Side-chain recognition between a minibinder and a DUF3846 protein

The target was a DUF3846 domain-containing protein from Oscillospiraceae, and the sequence used may be only one domain of it.

Target sequence: MRVLIVEPGQYPREADIDGSLDTLQHIVGGLIETLYPWEDRAVLICNDEGKLMGLPLNRSLEDYDIIAGTFFICGLGDEDFCSLTEAQMEHYKSKYRMPELFFKTPDGVKGKPCSPSVYRLFMGQPERQRSEAEHER

Starting binder, 82 residues: NKNKKLNAYLAMKKMKKRLKKLMEKYKDDLSEEILEKIDEIPNMGLDEMMKLLVKVAETLKEKGYFIDFTKFFVNFDDDDDQ

In silico complex, binder last:
């Protein structure tokens, strides 16, 4: 089925995947959570424990949530998940086009759109050398 | 509640102080145009601060510095300390 995959720090990408549970879990890196955030016949599939696992914050979901880790969007058929239509694909690619960096503000955690190159500028540091030393205070 | 708003305000203020300290530490490597913005930091909104942080990060990376900028953002390390 044709889906939209959204990874932290990246532009979204179209992919053709099989609908098996093993494939869905592999994409999100764990057990799946299904969300129905829109009136559109589409479903957002993400990691059920993404924030608890410490996966990087990915995108704001509407005005009420933040998704951690890779997620994808597929269509909702009568009895199963299905391909996105071409119109749905273009809609969600536009909606989630830009990566986000997240800030603590007086109004809560806010995501700000940025390019993948800007995201990498701040978040693409060598994993072990820098995040341990600078993050500990 | 009131304590949550105060803590979020202090977190934003702490992030602004961190940016100011970083700019002062590397003042010899930053342009005068960038350094002139130090006095503006207390009154910056999030968008202006992000633009300034990008300019500082790009300049220091071009000069070969390896600086961890993740402390300016919400990340899994801060959330995992719960």
């Amino acid at each position: 089925m044709r889906v939209l995959i959204v990874e932290p720090g990246q532009y979204p990408r179209e992919a053709d995947i099989d609908g098996s549970l093993d494939t869905l879990q592999h994409i999100v890196g764990g057990l799946i959570e299904t969300l129905y955030p829109w009136e559109d016949r589409a479903v957002l599939i993400c990691n059920d424990e993404g924030k608890l696992m410490g996966l990087p914050l990915n995108r704001s979901l509407e005005d009420y949530d933040i998704i951690a880790g890779t997620f994808f969007i597929c269509g909702l058929g009568d009895e199963d998940f299905c391909s996105l239509t071409e119109a749905q694909m273009e809609h969600y690619k536009s909606k989630y086009r830009m990566p986000e960096l997240f800030f603590k503000t007086p109004d809560g955690v806010k995501g700000k759109p940025c390019s993948p190159s800007v995201y990498r500028l701040f978040m693409g540091q060598p994993e072990r050398q820098r995040s341990e030393a600078e993050h500990e205070r | 509640n009131k304590n949550k708003k105060l803590n979020a305000y202090l977190a934003m203020k702490k992030m602004k102080k961190r940016l100011k300290k970083l700019m002062e530490k590397y003042k010899d490597d930053l342009s005068e145009e960038i350094l002139e913005k130090i006095d503006e930091i207390p009154n910056m909104g999030l968008d202006e601060m992000m633009k300034l942080l990008v300019k500082v990060a790009e300049t220091l990376k071009e000069k070969g510095y390896f600086i961890d900028f993740t402390k300016f953002f919400v990340n899994f390390d801060d959330d995992d300390d719960q």

The site on the target comprised strand residues from Leu101 to Lys112, a helical stretch including Leu121, Phe122 and Met123, and loop residues such as Gly54, Leu57 and Pro106. None of the binders was made or assayed, so every structure and every effect on binding is a computed prediction. Each variant was built from, and compared with, the running best, initially the starting binder.

The first variant, Leu46→Met with Phe69→Gln, was expected to reduce affinity sharply. Leu46, in the binder's third helix, had rested on target Phe103 and Lys112, and loop residue Phe69 on target Phe122. The variant could not be placed reliably, leaving the blame undivided.

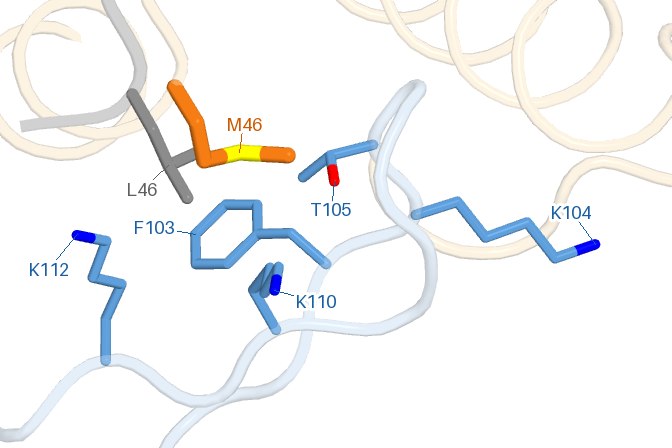
Leu46→Met overlaid on the earlier pose near target Phe103 and Lys112, with the old side chain gray, the new one orange and target residues blue. Dashes in these pictures mark polar contacts in a single prediction; only those that persist from model to model count as bonds in the text.

Asp80→Gln left predicted affinity about the same. Neither residue made lasting contact with the target from this spot in the binder's tail.

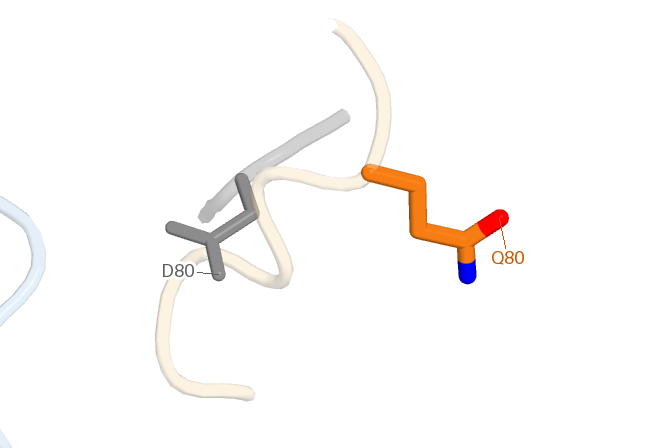
Asp80→Gln, with no target residue near enough to draw.

Asn75→Leu was expected to enhance affinity and became the running best. Asparagine had made no stable contact from this loop, whereas leucine lay against target Met123 and formed a backbone-to-backbone hydrogen bond with target Leu57. Binder Phe76 and Asp77 also reached target Leu55 and Lys51, respectively, so the nonpolar side chain may have helped settle the loop.

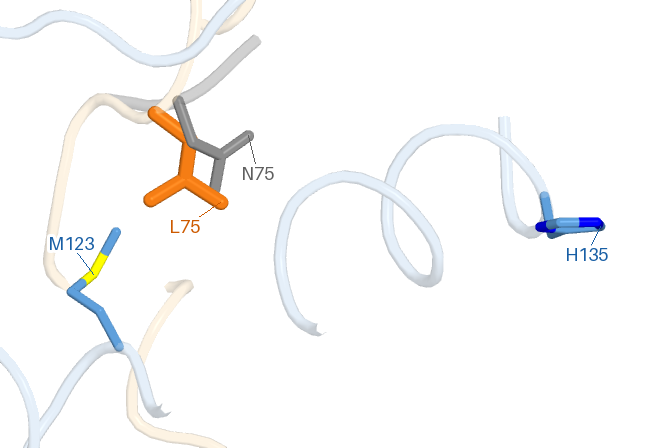
Asn75→Leu with target Met123 and His135.

A drop in affinity was predicted for Phe72→Trp. Both rings only grazed target Phe103 from the loop, and binder Val54 gained contact with target Val118, so the contacts did not explain the loss.

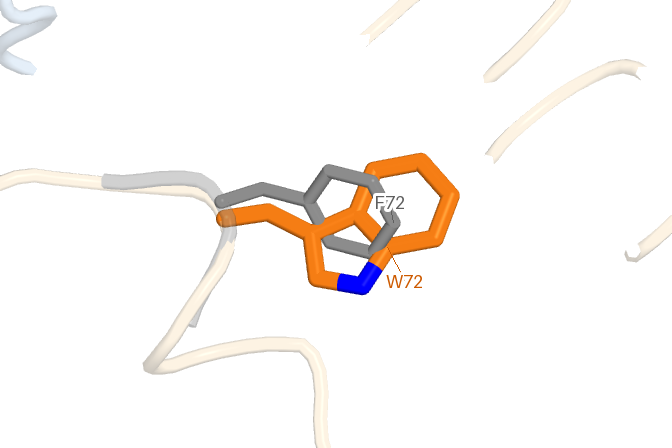
Phe72→Trp, with no target residue near enough to draw.

Together, Met50→Phe and Phe76→Ser were expected to enhance affinity, and both were carried forward. In the third helix, methionine had touched target Leu101 and Phe103; phenylalanine kept these and added Lys112 and Cys114. In the loop, serine retained target Gly54 but gave up Leu55 and Pro56. The ring at 50 plausibly filled its hydrophobic surroundings better, although neither replacement was tried alone.

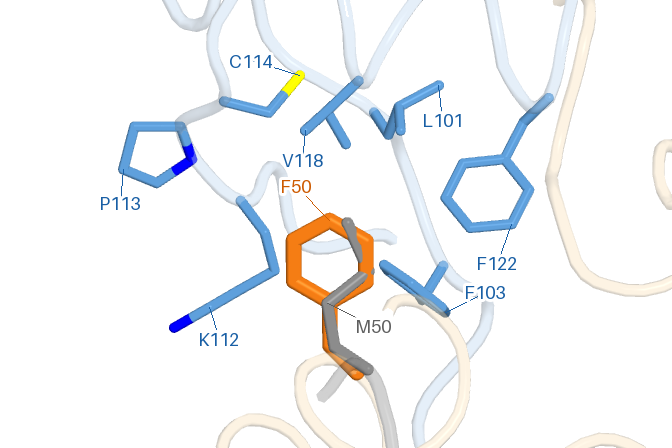
Met50→Phe among target Leu101, Phe103, Lys112 and Cys114.

Phe50→Tyr with Leu53→Phe brought a large predicted loss of affinity, and no dependable binding mode emerged. A hydroxyl among the nonpolar neighbors of position 50 could have been responsible, as could a bulky ring where Leu53, a helical turn away, had met target Phe122.

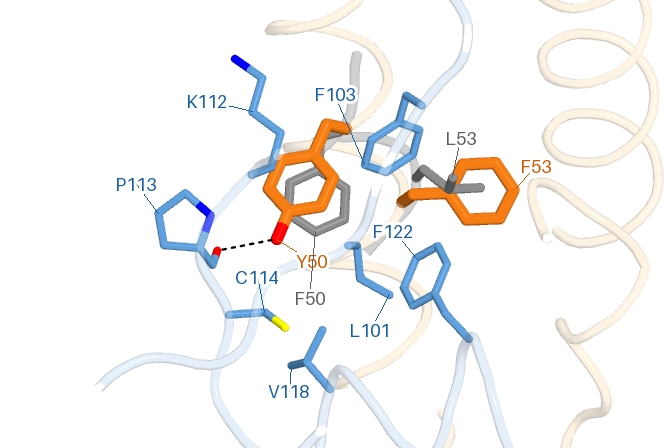
Phe50→Tyr and Leu53→Phe with target Leu101, Phe103 and Phe122.

Ala57→Leu was expected to reduce affinity greatly. This third-helix position touched target Leu121 and Phe122 before and after, but in the first helix Ala11 lost target Lys104, while Ala8 gained it and Thr105. Leucine probably overfilled a tight space and nudged the binder.

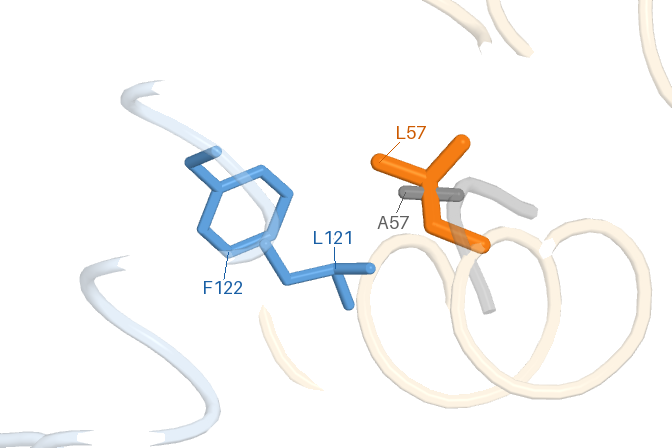
Ala57→Leu against target Leu121 and Phe122.

The pair Glu58→Tyr and Phe69→Leu lowered predicted affinity. Tyrosine in the third helix merely brushed target Leu121, as glutamate had, while leucine stayed on target Phe122. Binder Asp80 gained contact with target Lys104.

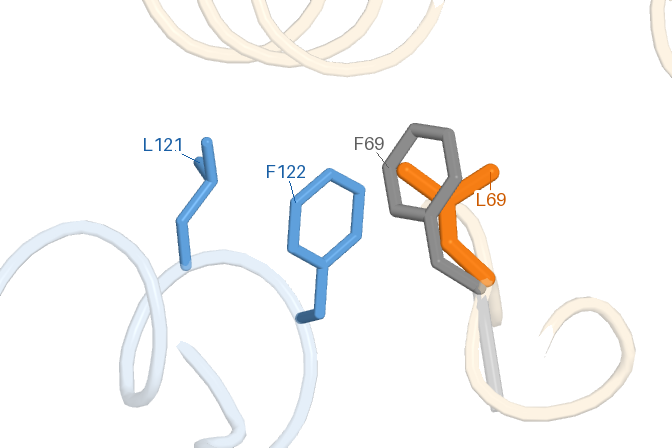
Phe69→Leu, from the paired variant, with target Leu121 and Phe122.

On its own, Phe69→Leu was also expected to reduce affinity, so it could account for the preceding loss. Contact with target Phe122 persisted, though binder Ala8 left target Pro106. A branched aliphatic group presumably matched the target's ring less well than another ring had.

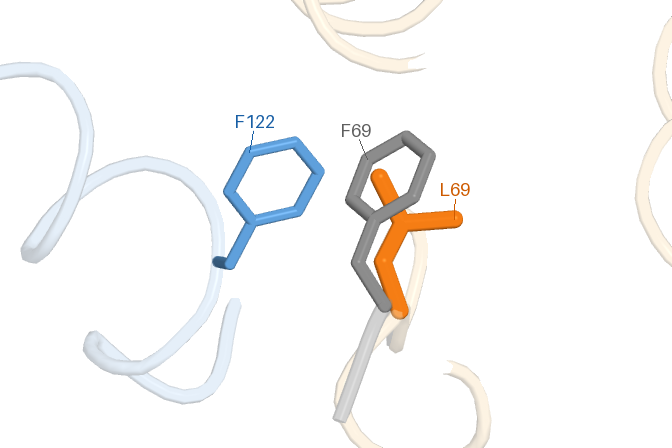
Phe69→Leu alone, beside target Phe122.

Asp77→Glu made little difference to expected affinity. Either acid lay against target Lys51 from the loop, so the extra length brought no new partner.

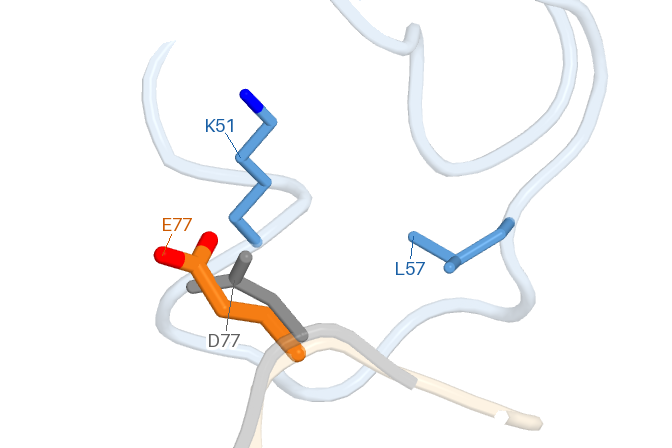
Asp77→Glu with target Lys51 and Leu57.

For Phe73→Glu with Leu75→Asp, predicted affinity fell steeply. Phe73 had nestled among target Leu101, Phe103 and Phe122, and Leu75 had engaged target Leu57 and Met123. Neither acid held any contact, and the binder shifted, bringing its Leu10 to target Leu101 and Phe102. Charged groups are costly to bury on such a nonpolar surface, which was the likely cause.

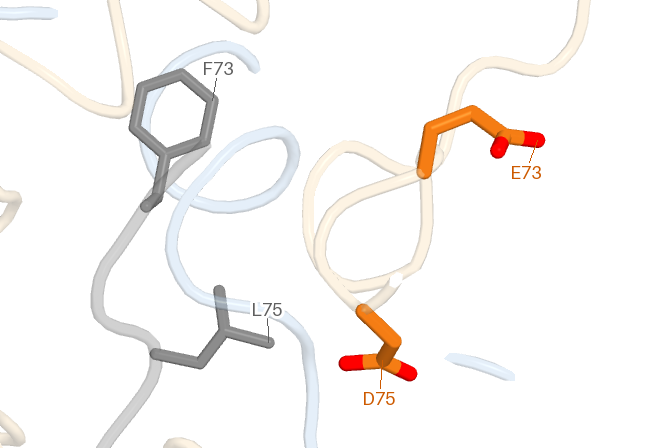
Phe73→Glu and Leu75→Asp, with the old binder overlaid on the new pose and no target residue near enough to draw.

With Ser76→His, expected affinity was essentially unchanged. Both loop residues touched only target Gly54, and the imidazole found nothing further.

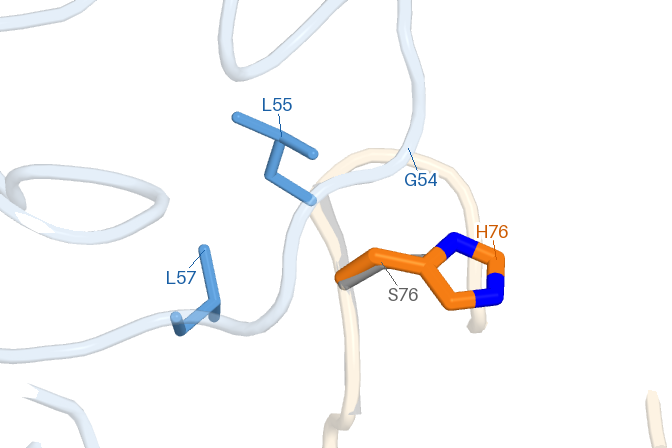
Ser76→His near target Gly54, Leu55 and Leu57.

Val74→Trp was expected to reduce affinity. Tryptophan kept this loop position's backbone hydrogen bond to target Phe102 and its contacts with target Leu57, Phe102, Phe103, Lys104 and Val109. However, binder Phe50 lost target Cys114 and binder Ala8 moved from target Pro106 to Lys104, suggesting that the indole fitted only at its neighbors' expense.

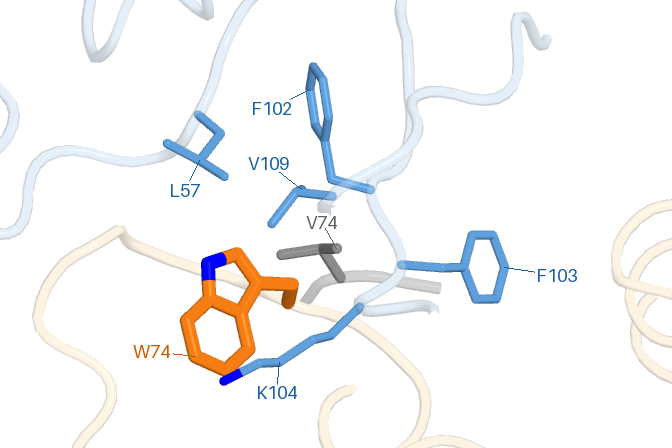
Val74→Trp among target Leu57, Phe102, Phe103, Lys104 and Val109.

Asp77→Ser had no clear effect on predicted affinity. Serine stayed against target Lys51 and hydrogen-bonded to its backbone, so a negative charge seemed dispensable here.

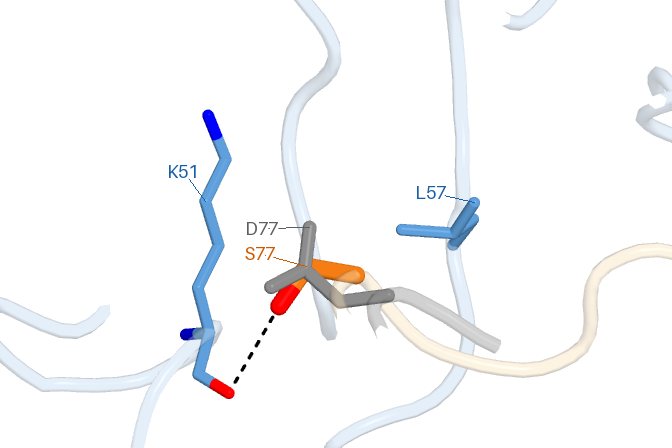
Asp77→Ser with target Lys51 and Leu57.

Val54→Ile with Leu75→Asn was likewise expected to leave affinity about level. Isoleucine met target Val118 and Phe122 from the third helix, as valine had. Asparagine lost target Met123 and the hydrogen bond to target Leu57. Either isoleucine compensated, or Leu75 mattered less than when it was introduced; the running best kept Val54 and Leu75.

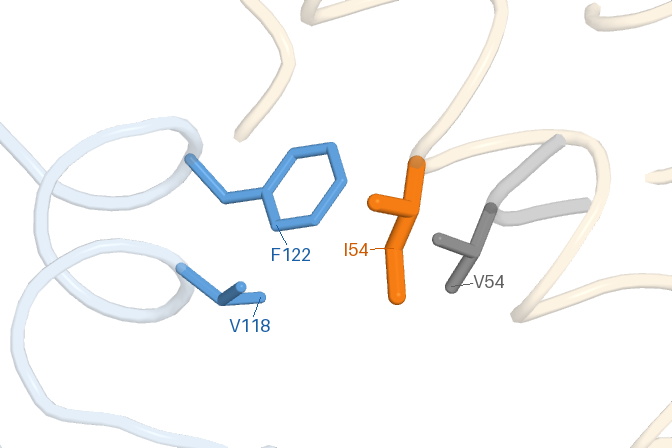
Val54→Ile against target Val118 and Phe122.

Enhanced affinity was expected from Tyr9→Lys with Phe69→Tyr, which became the running best. In the first helix, lysine only skimmed target Pro106, like the tyrosine before it, and binder Ala8 lost that residue. Tyr69 preserved an aromatic contact with target Phe122. The contacts revealed neither the reason for the gain nor which replacement supplied it.

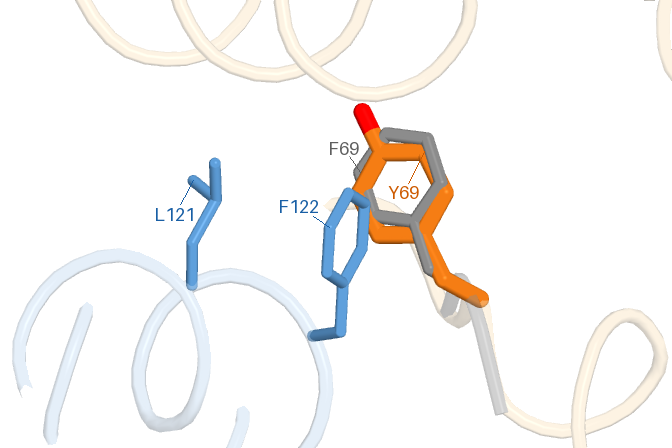
Phe69→Tyr with target Leu121 and Phe122.

Tyr69→Ser was expected to reduce affinity severely. Serine still touched target Phe122 and even hydrogen-bonded to its backbone, but binder Phe50 lost contact with that residue. As with leucine earlier, the result pointed to a need for a ring at 69, which a hydrogen bond did not replace.

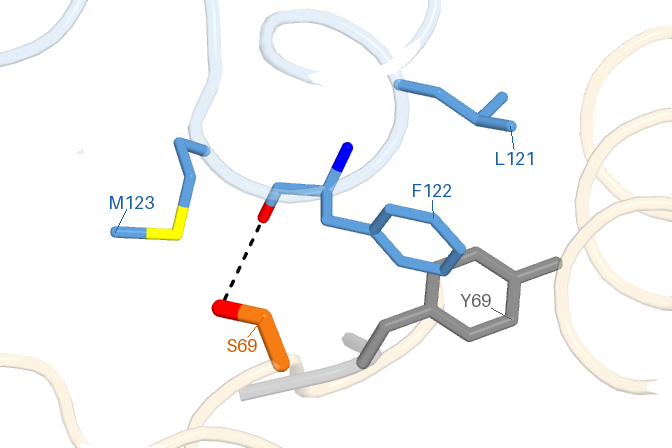
Tyr69→Ser with target Leu121, Phe122 and Met123.

Predicted affinity held steady with Glu40→Asp and Glu58→Leu. Position 40, in the second helix, stayed clear of the target. Leu58 made fuller contact with target Leu121 than glutamate had, without evident benefit.

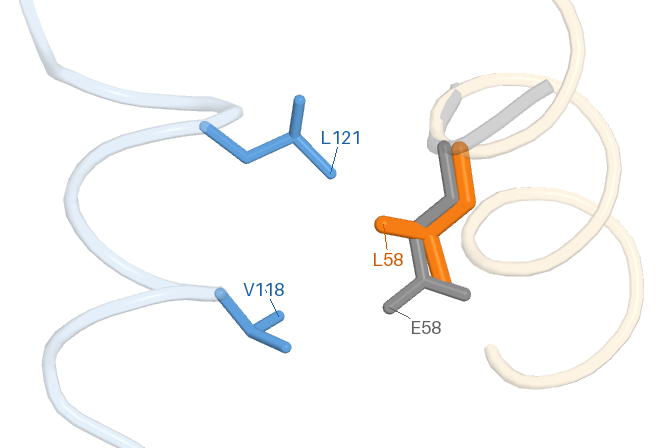
Glu58→Leu near target Val118 and Leu121.

A large reduction in affinity was expected from Phe50→Ser, for which no credible complex was obtained. The ring had spanned target Leu101, Phe103, Lys112, Cys114 and Phe122, and a small polar side chain presumably left that space unfilled.

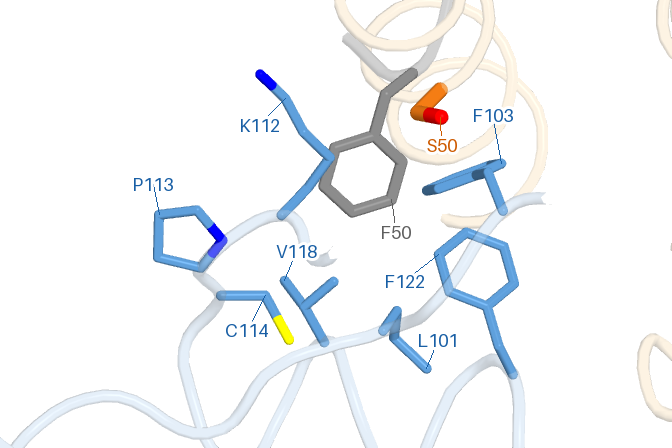
Phe50→Ser overlaid on the earlier pose, among target Leu101, Phe103, Lys112, Cys114 and Phe122.

The best design overall carried Tyr9→Lys, Met50→Phe, Phe69→Tyr, Asn75→Leu and Phe76→Ser. It was expected to have much higher affinity than the starting binder, and its interface was modelled with confidence.

Final binder: NKNKKLNAKLAMKKMKKRLKKLMEKYKDDLSEEILEKIDEIPNMGLDEMFKLLVKVAETLKEKGYFIDYTKFFVLSDDDDDQ

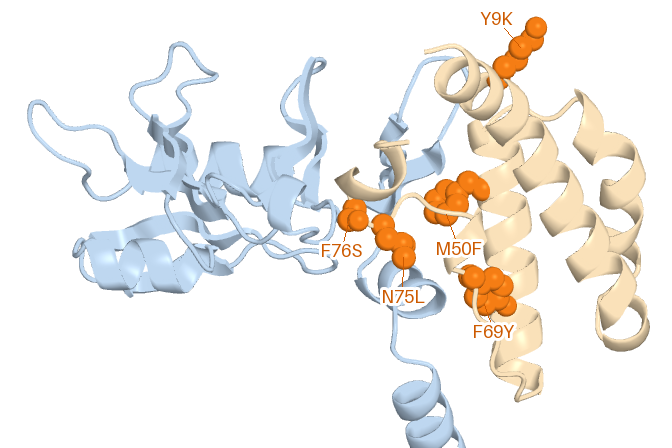
The final complex, with the target pale blue, the binder pale orange and side chains that differ from the start as orange spheres.

The predictions favored a binder that covered the target's hydrophobic patch at Leu101, Phe103 and Phe122 with aromatic rings: phenylalanine at binder position 50, phenylalanine or tyrosine at 69 and, judging from its contacts and a paired replacement, phenylalanine at 73. Around these they favored compact nonpolar residues, namely alanine at 57 and valine at 74, whose backbone bonded to target Phe102. Leucine at 75, bonded to the backbone of target Leu57, was preferred less consistently. Binder Leu46, Leu53 and Val54 extended the nonpolar face, and binder Asp47 formed a salt bridge with target Lys112, though its worth was never probed.

Binder positions 76, 77 and 80 tolerated the polar replacements tried, and 58 offered no evident gain. The predictions disfavored added bulk at 57, 72 and 74, loss of the ring at 50 or 69, and acids placed together at 73 and 75.